# A nanobody against a Sphingomonas GAF domain-containing protein

Target, a GAF domain-containing protein from Sphingomonas: MPDPMMVADEPARQDAVDRLDFRSKRWNDRLQGVVERAAELARTPIGAISIIDRARQWMIAKCGDVDGDVPRALSFCALAIHRPGEALVVPDALRDPRFANNPLVAKTPPIRFYVGIPLVDRGGYPLGALCVIDHEARDSLPDLYDLAALAREAERIFVQPN

Starting nanobody, numbered sequentially along the chain: QVQLQESGGGLVQAGGSLRLSCAASGRISSNYLVGWFRQAPGKEREFVATVLWSGGSAVYADFVKGRFTLSRDNAKNMVYLQMNSLKPEDTAVYYCGAEEIRDGFVNFLKLGYWGQGTQVTVSS

The two are predicted to dock like this:
């Protein structure tokens, strides 16, 4: 199983996160629009954009009720960033061996359904993910193609001057 | 390995209906995303409808607006697209596509398996 704490080239990935300098940036209105559209598209209560910074996940934009600042070891997005060209899909976290014993699946409000699309910098290094989350499992996936378009919009916002 | 073959395309007047079929052969399993895509001349291929092979509700592109219905017959390895209230803008080559979900990851941009396509032409 992929180690949520380490991708293949973690030093280069973390350098890309450091260069983003996301804590000093003011994206709120623009990224907030992206996460709201993602949640609407997927018809989920939660949409979010995360950054995986060292040992923690930090949600820099979100709509809905979710713990945005969690240990990387528990983060669904930390797993998603292992394959930047693909979506991580978790229709039912209770039935997924990687997440069934994860505290985020058991707490209130729980994570049961997750789809994450990695967000990459210009060099292709994954910074975090655009994700949609539901507190109930689902038997279908959202429109991954329109979610990916929203992910690319978020990536364009990342590279704009503050 | 999965092979896909579409059928059921043709010429139809606006307002009419068509039913597309996709025969899947080979090893298709519960961990597959399957569906219909279309490509009009000069345009990129676009998503129409998908469903998990394991079951559940289909997901449709917004332009469908309840006019199309995706269904499966897992016993016959068939996927269908019922297209009603057809419009000239629905004219395209329709493709059946499939991709395996591996360890919860899906490469939805570059599906592993595609059919040869079936032409749908809607006259005004």
């Amino acid at each position: 199983m992929p180690d949520p704490m380490m991708v293949a080239d973690e030093p280069a990935r973390q350098d890309a996160v450091d260069r983003l300098d996301f804590r000093s940036k003011r994206w709120n209105d623009r990224l907030q629009g992206v996460v709201e559209r993602a949640a609407e598209l997927a018809r989920t209560p939660i949409g979010a954009i995360s950054i995986i910074d060292r040992a923690r996940q930090w949600m820099i934009a979100k709509c809905g009720d979710v713990d945005g600042d969690v240990p990387r070891a528990l983060s669904f997005c930390a797993l998603a960033i292992h394959r930047p060209g693909e979506a991580l899909v978790v229709p039912d976290a209770l039935r997924d061996p990687r997440f069934a014993n994860n505290p985020l699946v058991a707490k209130t409000p729980p994570i049961r359904f997750y789809v994450g699309i990695p967000l990459v910098d210009r060099g292709g290094y994954p910074l975090g993910a655009l994700c949609v989350i539901d507190h109930e499992a689902r038997d279908s996936l959202p429109d991954l193609y329109d979610l990916a378009a929203l992910a690319r919009e978020a990536e364009r916002i990342f590279v704009q001057p503050n | 390995q999965v092979q896909l073959q579409e059928s059921g395309g043709g010429l139809v007047q606006a307002g009419g209906s068509l039913r597309l079929s996709c025969a899947a052969s080979g090893r298709i399993s519960s961990n597959y995303l399957v569906g219909w895509f279309r490509q009009a001349p000069g345009k990129e291929r676009e998503f129409v409808a998908t469903v998990l092979w394991s079951g559940g509700s289909a997901v449709y592109a917004d332009f469908v607006k309840g006019r199309f219905t995706l269904s499966r017959d897992n016993a016959k390895n068939m996927v269908y697209l019922q297209m009603n209230s057809l419009k000239p803008e629905d004219t395209a080559v329709y493709y059946c596509g499939a991709e395996e979900i591996r360890d919860g990851f899906v490469n939805f941009l570059k599906l592993g398996y595609w059919g040869q396509g079936t032409q749908v032409t809607v006259s005004s």

All structures and changes in binding described here were predicted by a computational model, and none was measured.

## CDR3 and the target's strand region

The first design made the swap R102->V in the binder's CDR3, where the arginine only grazed target R83. Predicted binding was essentially unchanged. Valine grazed the same residue, suggesting that the long, charged side chain had contributed little. The starting sequence remained the current lead.

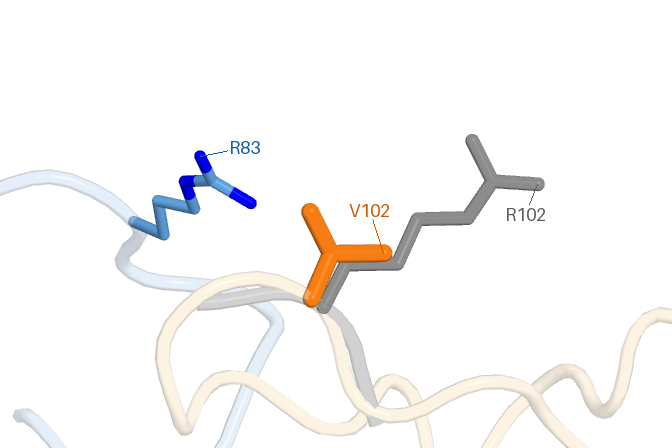
R102->V beside target R83, with the old side chain in gray, the new one in orange and target residues in blue. Here and below, any dashes link polar atoms that lie close in one sampled model; the text follows the consensus of the predictions, so the two can differ.

Next came V106->I, at a CDR3 residue joined to target A87 by a backbone-to-backbone hydrogen bond. Predicted affinity rose, and this design became the current lead. Isoleucine kept that bond and gained no clear contact. It may fill space a little better while retaining valine's preference for an extended backbone.

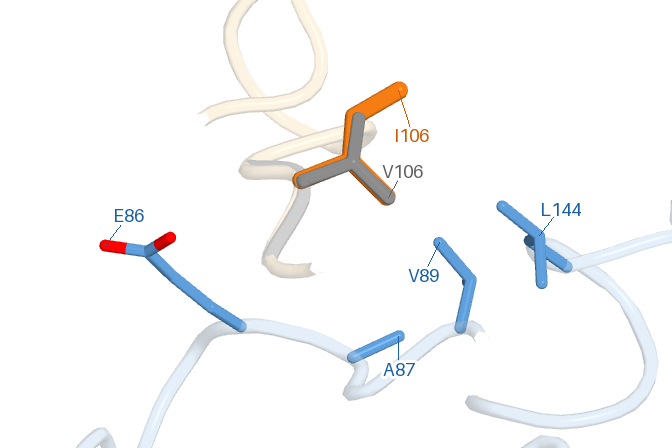
V106->I with target E86, A87, V89 and L144.

I101->R + F108->Y changed two hydrophobic CDR3 residues. I101 had rested on target V89, and F108 among target A87, I117, L144, Y145 and A148. Predicted affinity fell sharply. R101 lay against V89 and P91 and hydrogen-bonded to the V89 backbone, while Y108 kept the old ring's neighbors and added G85 and E86. Polar groups may be costly on these greasy surfaces despite the added contacts, but neither swap could be blamed individually.

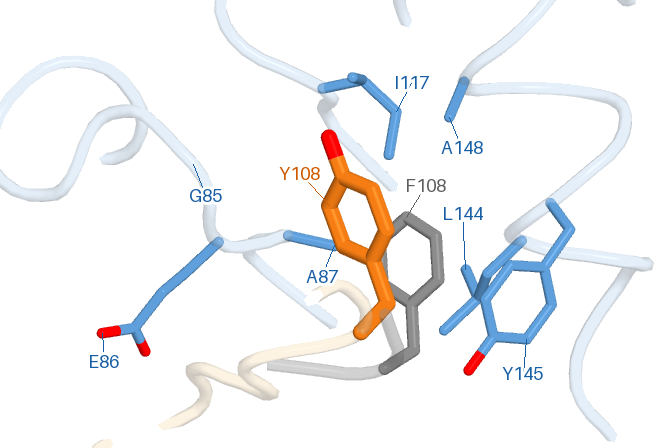
F108->Y with target G85, E86, A87, I117, L144, Y145 and A148.

## The margins of the interface

In CDR1, L33->V shortened a side chain that brushed target L141 and L144. The model showed no real difference in binding, and the swap was not kept. Valine brushed only L141, and binder R102 gained a backbone hydrogen bond to target R83. The lost touch on L144 was probably too light to matter.

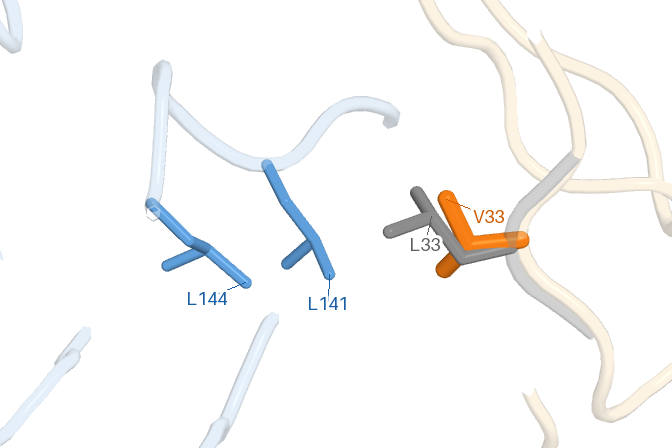
L33->V near target L141 and L144.

L109->I altered a CDR3 residue with no consistent target contact at that stage. Predicted affinity held level, leaving the current lead in place. Isoleucine just reached target G85, while binder F108 gave up packing on target Y145 and picked up E86, an exchange that may have evened out.

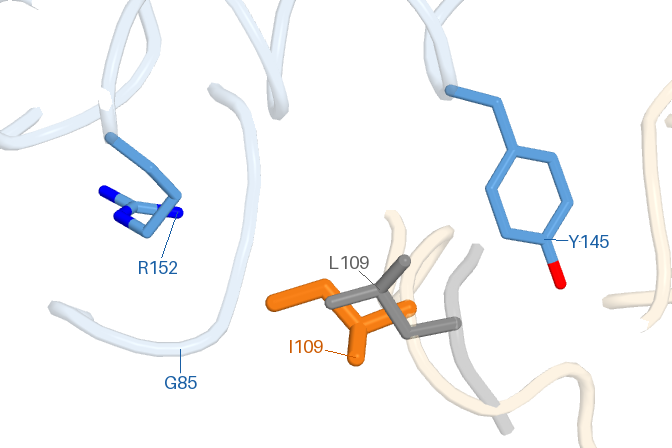
L109->I with target G85, Y145 and R152.

The swap E99->D shortened an acidic CDR3 side chain that also lacked a steady partner on the target. Predicted binding improved, and the design took over as the current lead, carrying I106 and D99. Aspartate had no steady partner either, so the contacts did not explain the gain. An effect on the loop's own shape is one possibility.

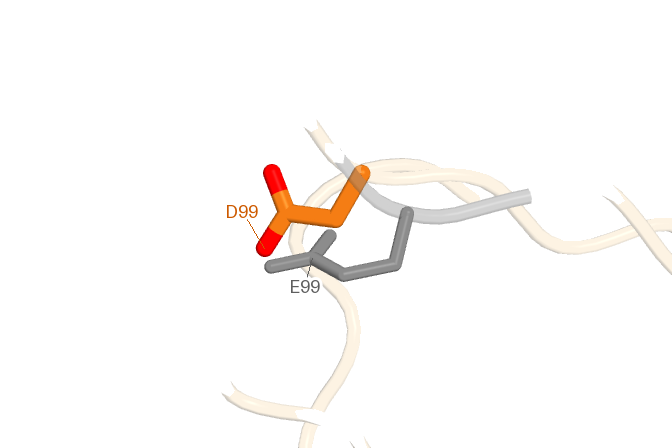
E99->D, with no target residue close enough to be drawn.

## Contact residues in CDR3 and CDR2

I101->Y + N107->E replaced the CDR3 residues lying against target V89 and E86, respectively. By the model, this design was far less likely to bind, and it could not be placed reliably on the target. A glutamate next to E86 could be repelled, and tyrosine could be too bulky for the spot on V89, but the two effects were not separated.

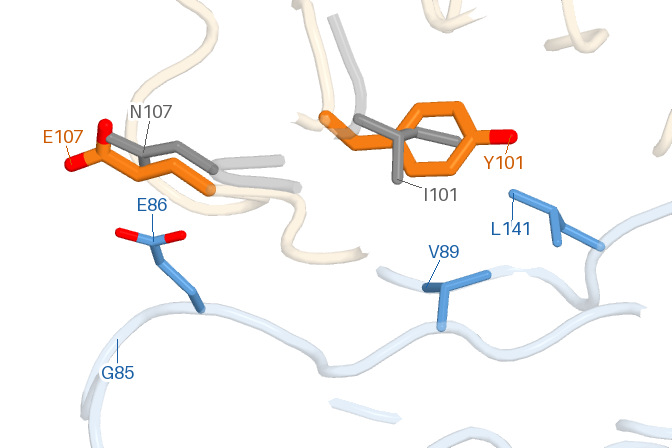
I101->Y + N107->E with target G85, E86, V89 and L141.

D103->S changed the CDR3 residue that made a backbone hydrogen bond to target R98. Predicted affinity dropped steeply. Serine instead hydrogen-bonded to target D96 and the V89 backbone and leaned on P91, and the whole nanobody shifted. Binder F47, V59 and L109 came off target D143, P142 and Y145, respectively, while binder L33 and T50 found new contacts. An acidic side chain near the positive R98 may help hold the loop in position, which the new hydrogen bonds apparently could not make up for.

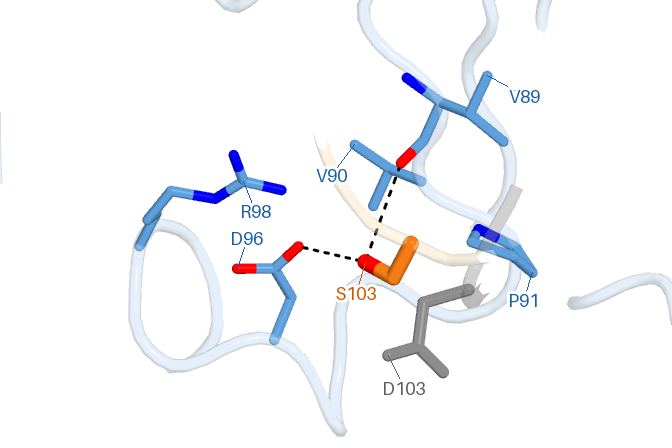
D103->S with target V89, V90, P91, D96 and R98, the old binder laid onto the new pose.

V59->I + I101->G combined a swap in CDR2, where valine sat on target P142 and D143, with one at the CDR3 contact to target V89. Predicted binding was greatly reduced, and no dependable binding geometry emerged. Glycine would remove the hydrophobic cover over V89 and loosen the loop, although crowding by the larger residue at 59 could also have contributed.

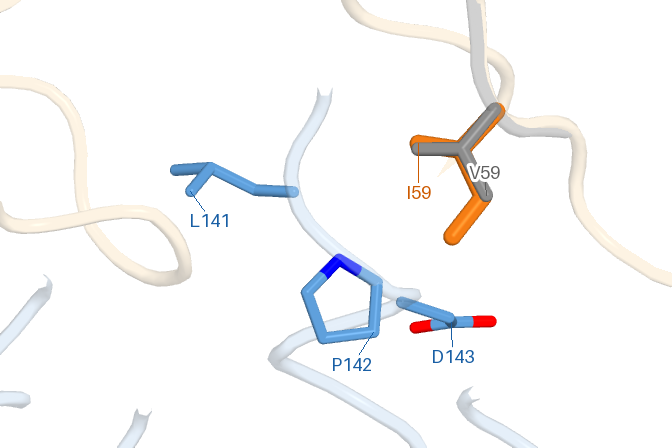
V59->I with target L141, P142 and D143, the variant laid onto the earlier design's pose.

The design F105->D replaced a CDR3 ring nestled among target L79, A80, R83, E86 and L88. There was a large decrease in predicted affinity, and the model found no convincing placement. Aspartate is small and costly to strip of water, so it would poorly replace a ring against leucine and alanine, and it would bring negative charge close to E86. This single swap pointed to F105 as an anchor.

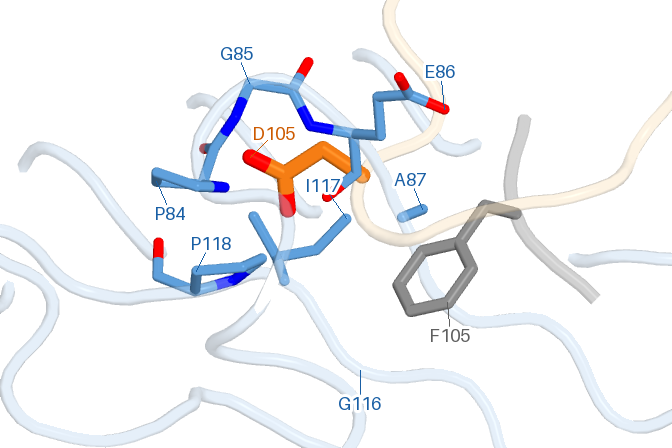
F105->D with target P84, G85, E86, A87, G116, I117 and P118, the variant laid onto the earlier design's pose.

## Around target L141

L33->I revisited the CDR1 leucine, which in the current lead only skimmed target L141. Predicted affinity was much lower. Isoleucine skimmed L141 just as leucine had, so the contacts offered no explanation. Branching near the backbone could not be the whole reason, since valine shares that feature and had been tolerated, albeit before D99 was introduced.

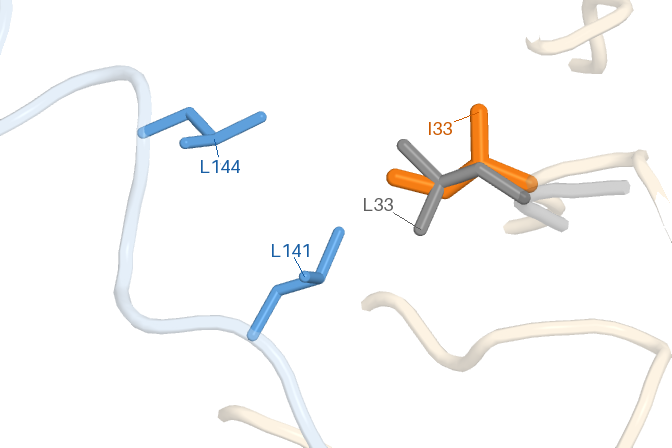
L33->I near target L141 and L144.

In CDR2, L52->E put an acid in place of a leucine that pressed against target L141. The design was much less likely to bind, by the model. Glutamate made no lasting contact, and binder V59 lost its hold on target P142. A carboxylate is a poor partner for leucine, and the target's nearby D139 and D143 may have pushed it away as well.

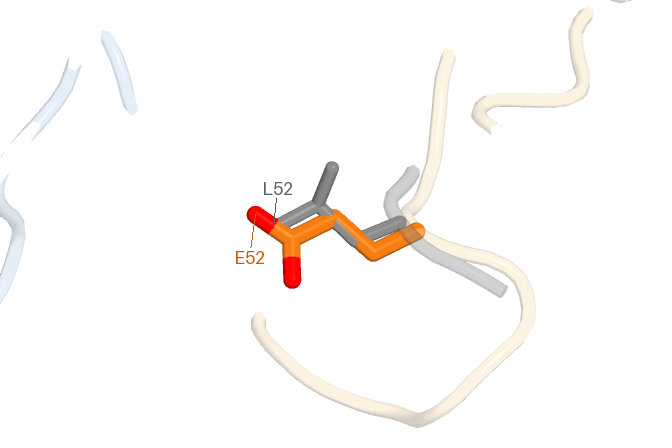
L52->E, the old binder laid onto the new pose, with no target residue close enough to be drawn.

## CDR3 at target R98 and Y145

D103->E + F108->H altered both the residue bonded to target R98 and the ring in the hydrophobic patch, which also had a backbone hydrogen bond to target Y145. Predicted affinity decreased. E103 kept the R98 bond and added a salt bridge to target R83. H108 stayed against A87, I117, L144 and A148 and reached E86, but lost both packing and hydrogen bonding with Y145. The smaller, more polar ring was the likelier cause, though neither swap was tested alone.

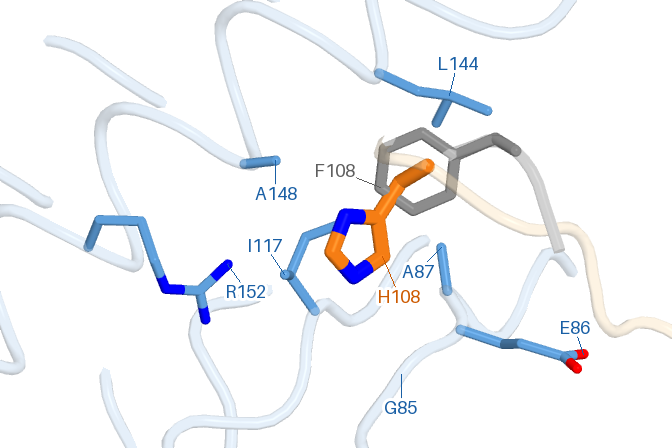
F108->H with target G85, E86, A87, I117, L144, A148 and R152.

D103->S + L109->S placed serines at the R98 contact and at a leucine that, in the current lead, lay on target Y145. Predicted binding was reduced severely, and the model could not settle on a pose. D103->S had already caused a large loss by itself, so any added cost of removing the leucine remained uncertain.

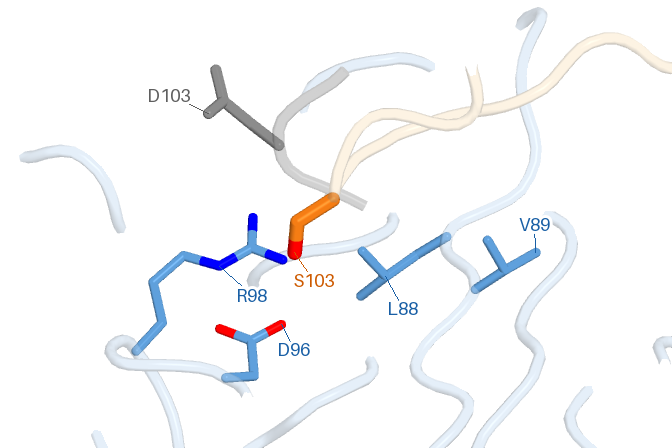
D103->S with target L88, V89, D96 and R98, the variant laid onto the earlier design's pose.

## Along the target's 139–143 loop

Y32->F + S57->E paired a CDR1 tyrosine that had no regular target contact with a CDR2 serine that lightly touched target D139 and S140. Predicted affinity increased, and both swaps entered the current lead. F32 still had no regular contact, and E57 only grazed S140. The contacts did not account for the improvement, and it could not be assigned to either swap.

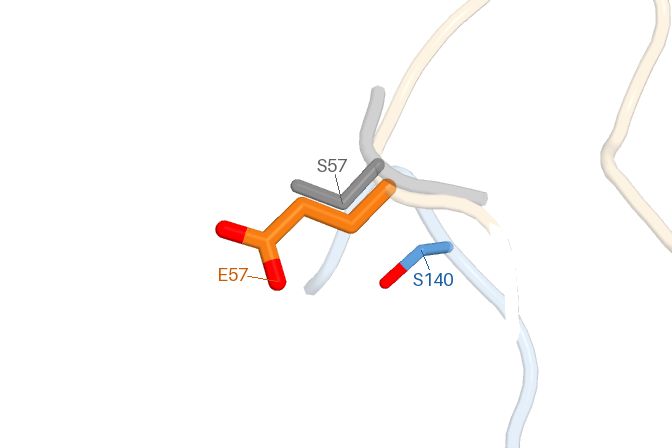
S57->E beside target S140.

L52->Y + D103->G changed the CDR2 leucine, now resting on target S140 and L141, along with the CDR3 aspartate bonded to target R98. Predicted affinity fell a long way. Y52 spread across target L141, P142 and D143 and hydrogen-bonded to the P142 backbone, while G103 lost R98 and merely brushed V89 and P91. Binder F47 and V59 left target D143 and P142, and binder L33 and T50 moved in, much as with D103->S. That resemblance suggested that losing the acid at 103 was responsible, though the tyrosine may have contributed.

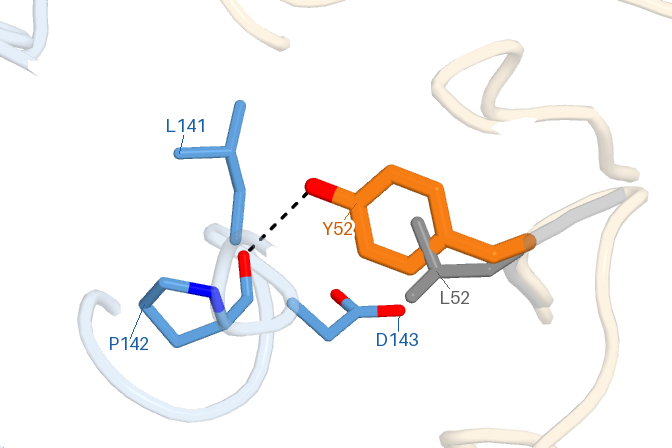
L52->Y with target L141, P142 and D143, the old binder laid onto the new pose.

## What this target wants from a binder

The best design overall carried Y32->F + S57->E + E99->D + V106->I. Its interface was modelled with confidence, and its predicted affinity was far higher than that of the starting nanobody.

Its sequence: QVQLQESGGGLVQAGGSLRLSCAASGRISSNFLVGWFRQAPGKEREFVATVLWSGGEAVYADFVKGRFTLSRDNAKNMVYLQMNSLKPEDTAVYYCGADEIRDGFINFLKLGYWGQGTQVTVSS

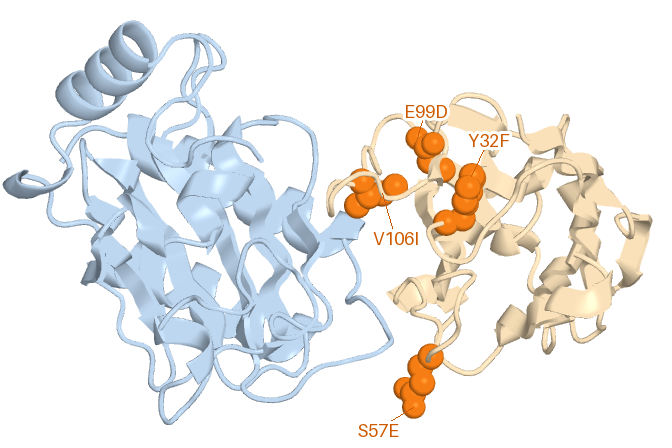
The whole final complex, with the target in pale blue, the binder in pale orange and side chains that differ from the start as orange spheres.

The predictions favor a CDR3 that pairs with the target's backbone, through binder G104 to V89 and binder I106 to A87, and sets hydrophobic side chains around that pairing. Binder F105 belongs against target L79, A80 and L88, F108 against A87, L144, Y145 and A148, and I101 on V89. Phenylalanine at 108 and isoleucine at 101 appear preferable, although their replacements were only tried in pairs. An acidic residue is favored at 103, near target R98.

Along target residues 140–145, the predictions favor keeping the binder's hydrophobic cover: L52 on L141, V59 on P142, and L109 with the untested framework residues F37 and F47 on Y145.

They argue against an acid at binder position 105 or 52, serine and probably glycine at 103, and isoleucine at 33. Extra polar contacts did not rescue designs that disturbed the main contact residues. The predicted gains came from a conservative swap at 106 and from positions with little or no target contact, while those main contacts stayed intact.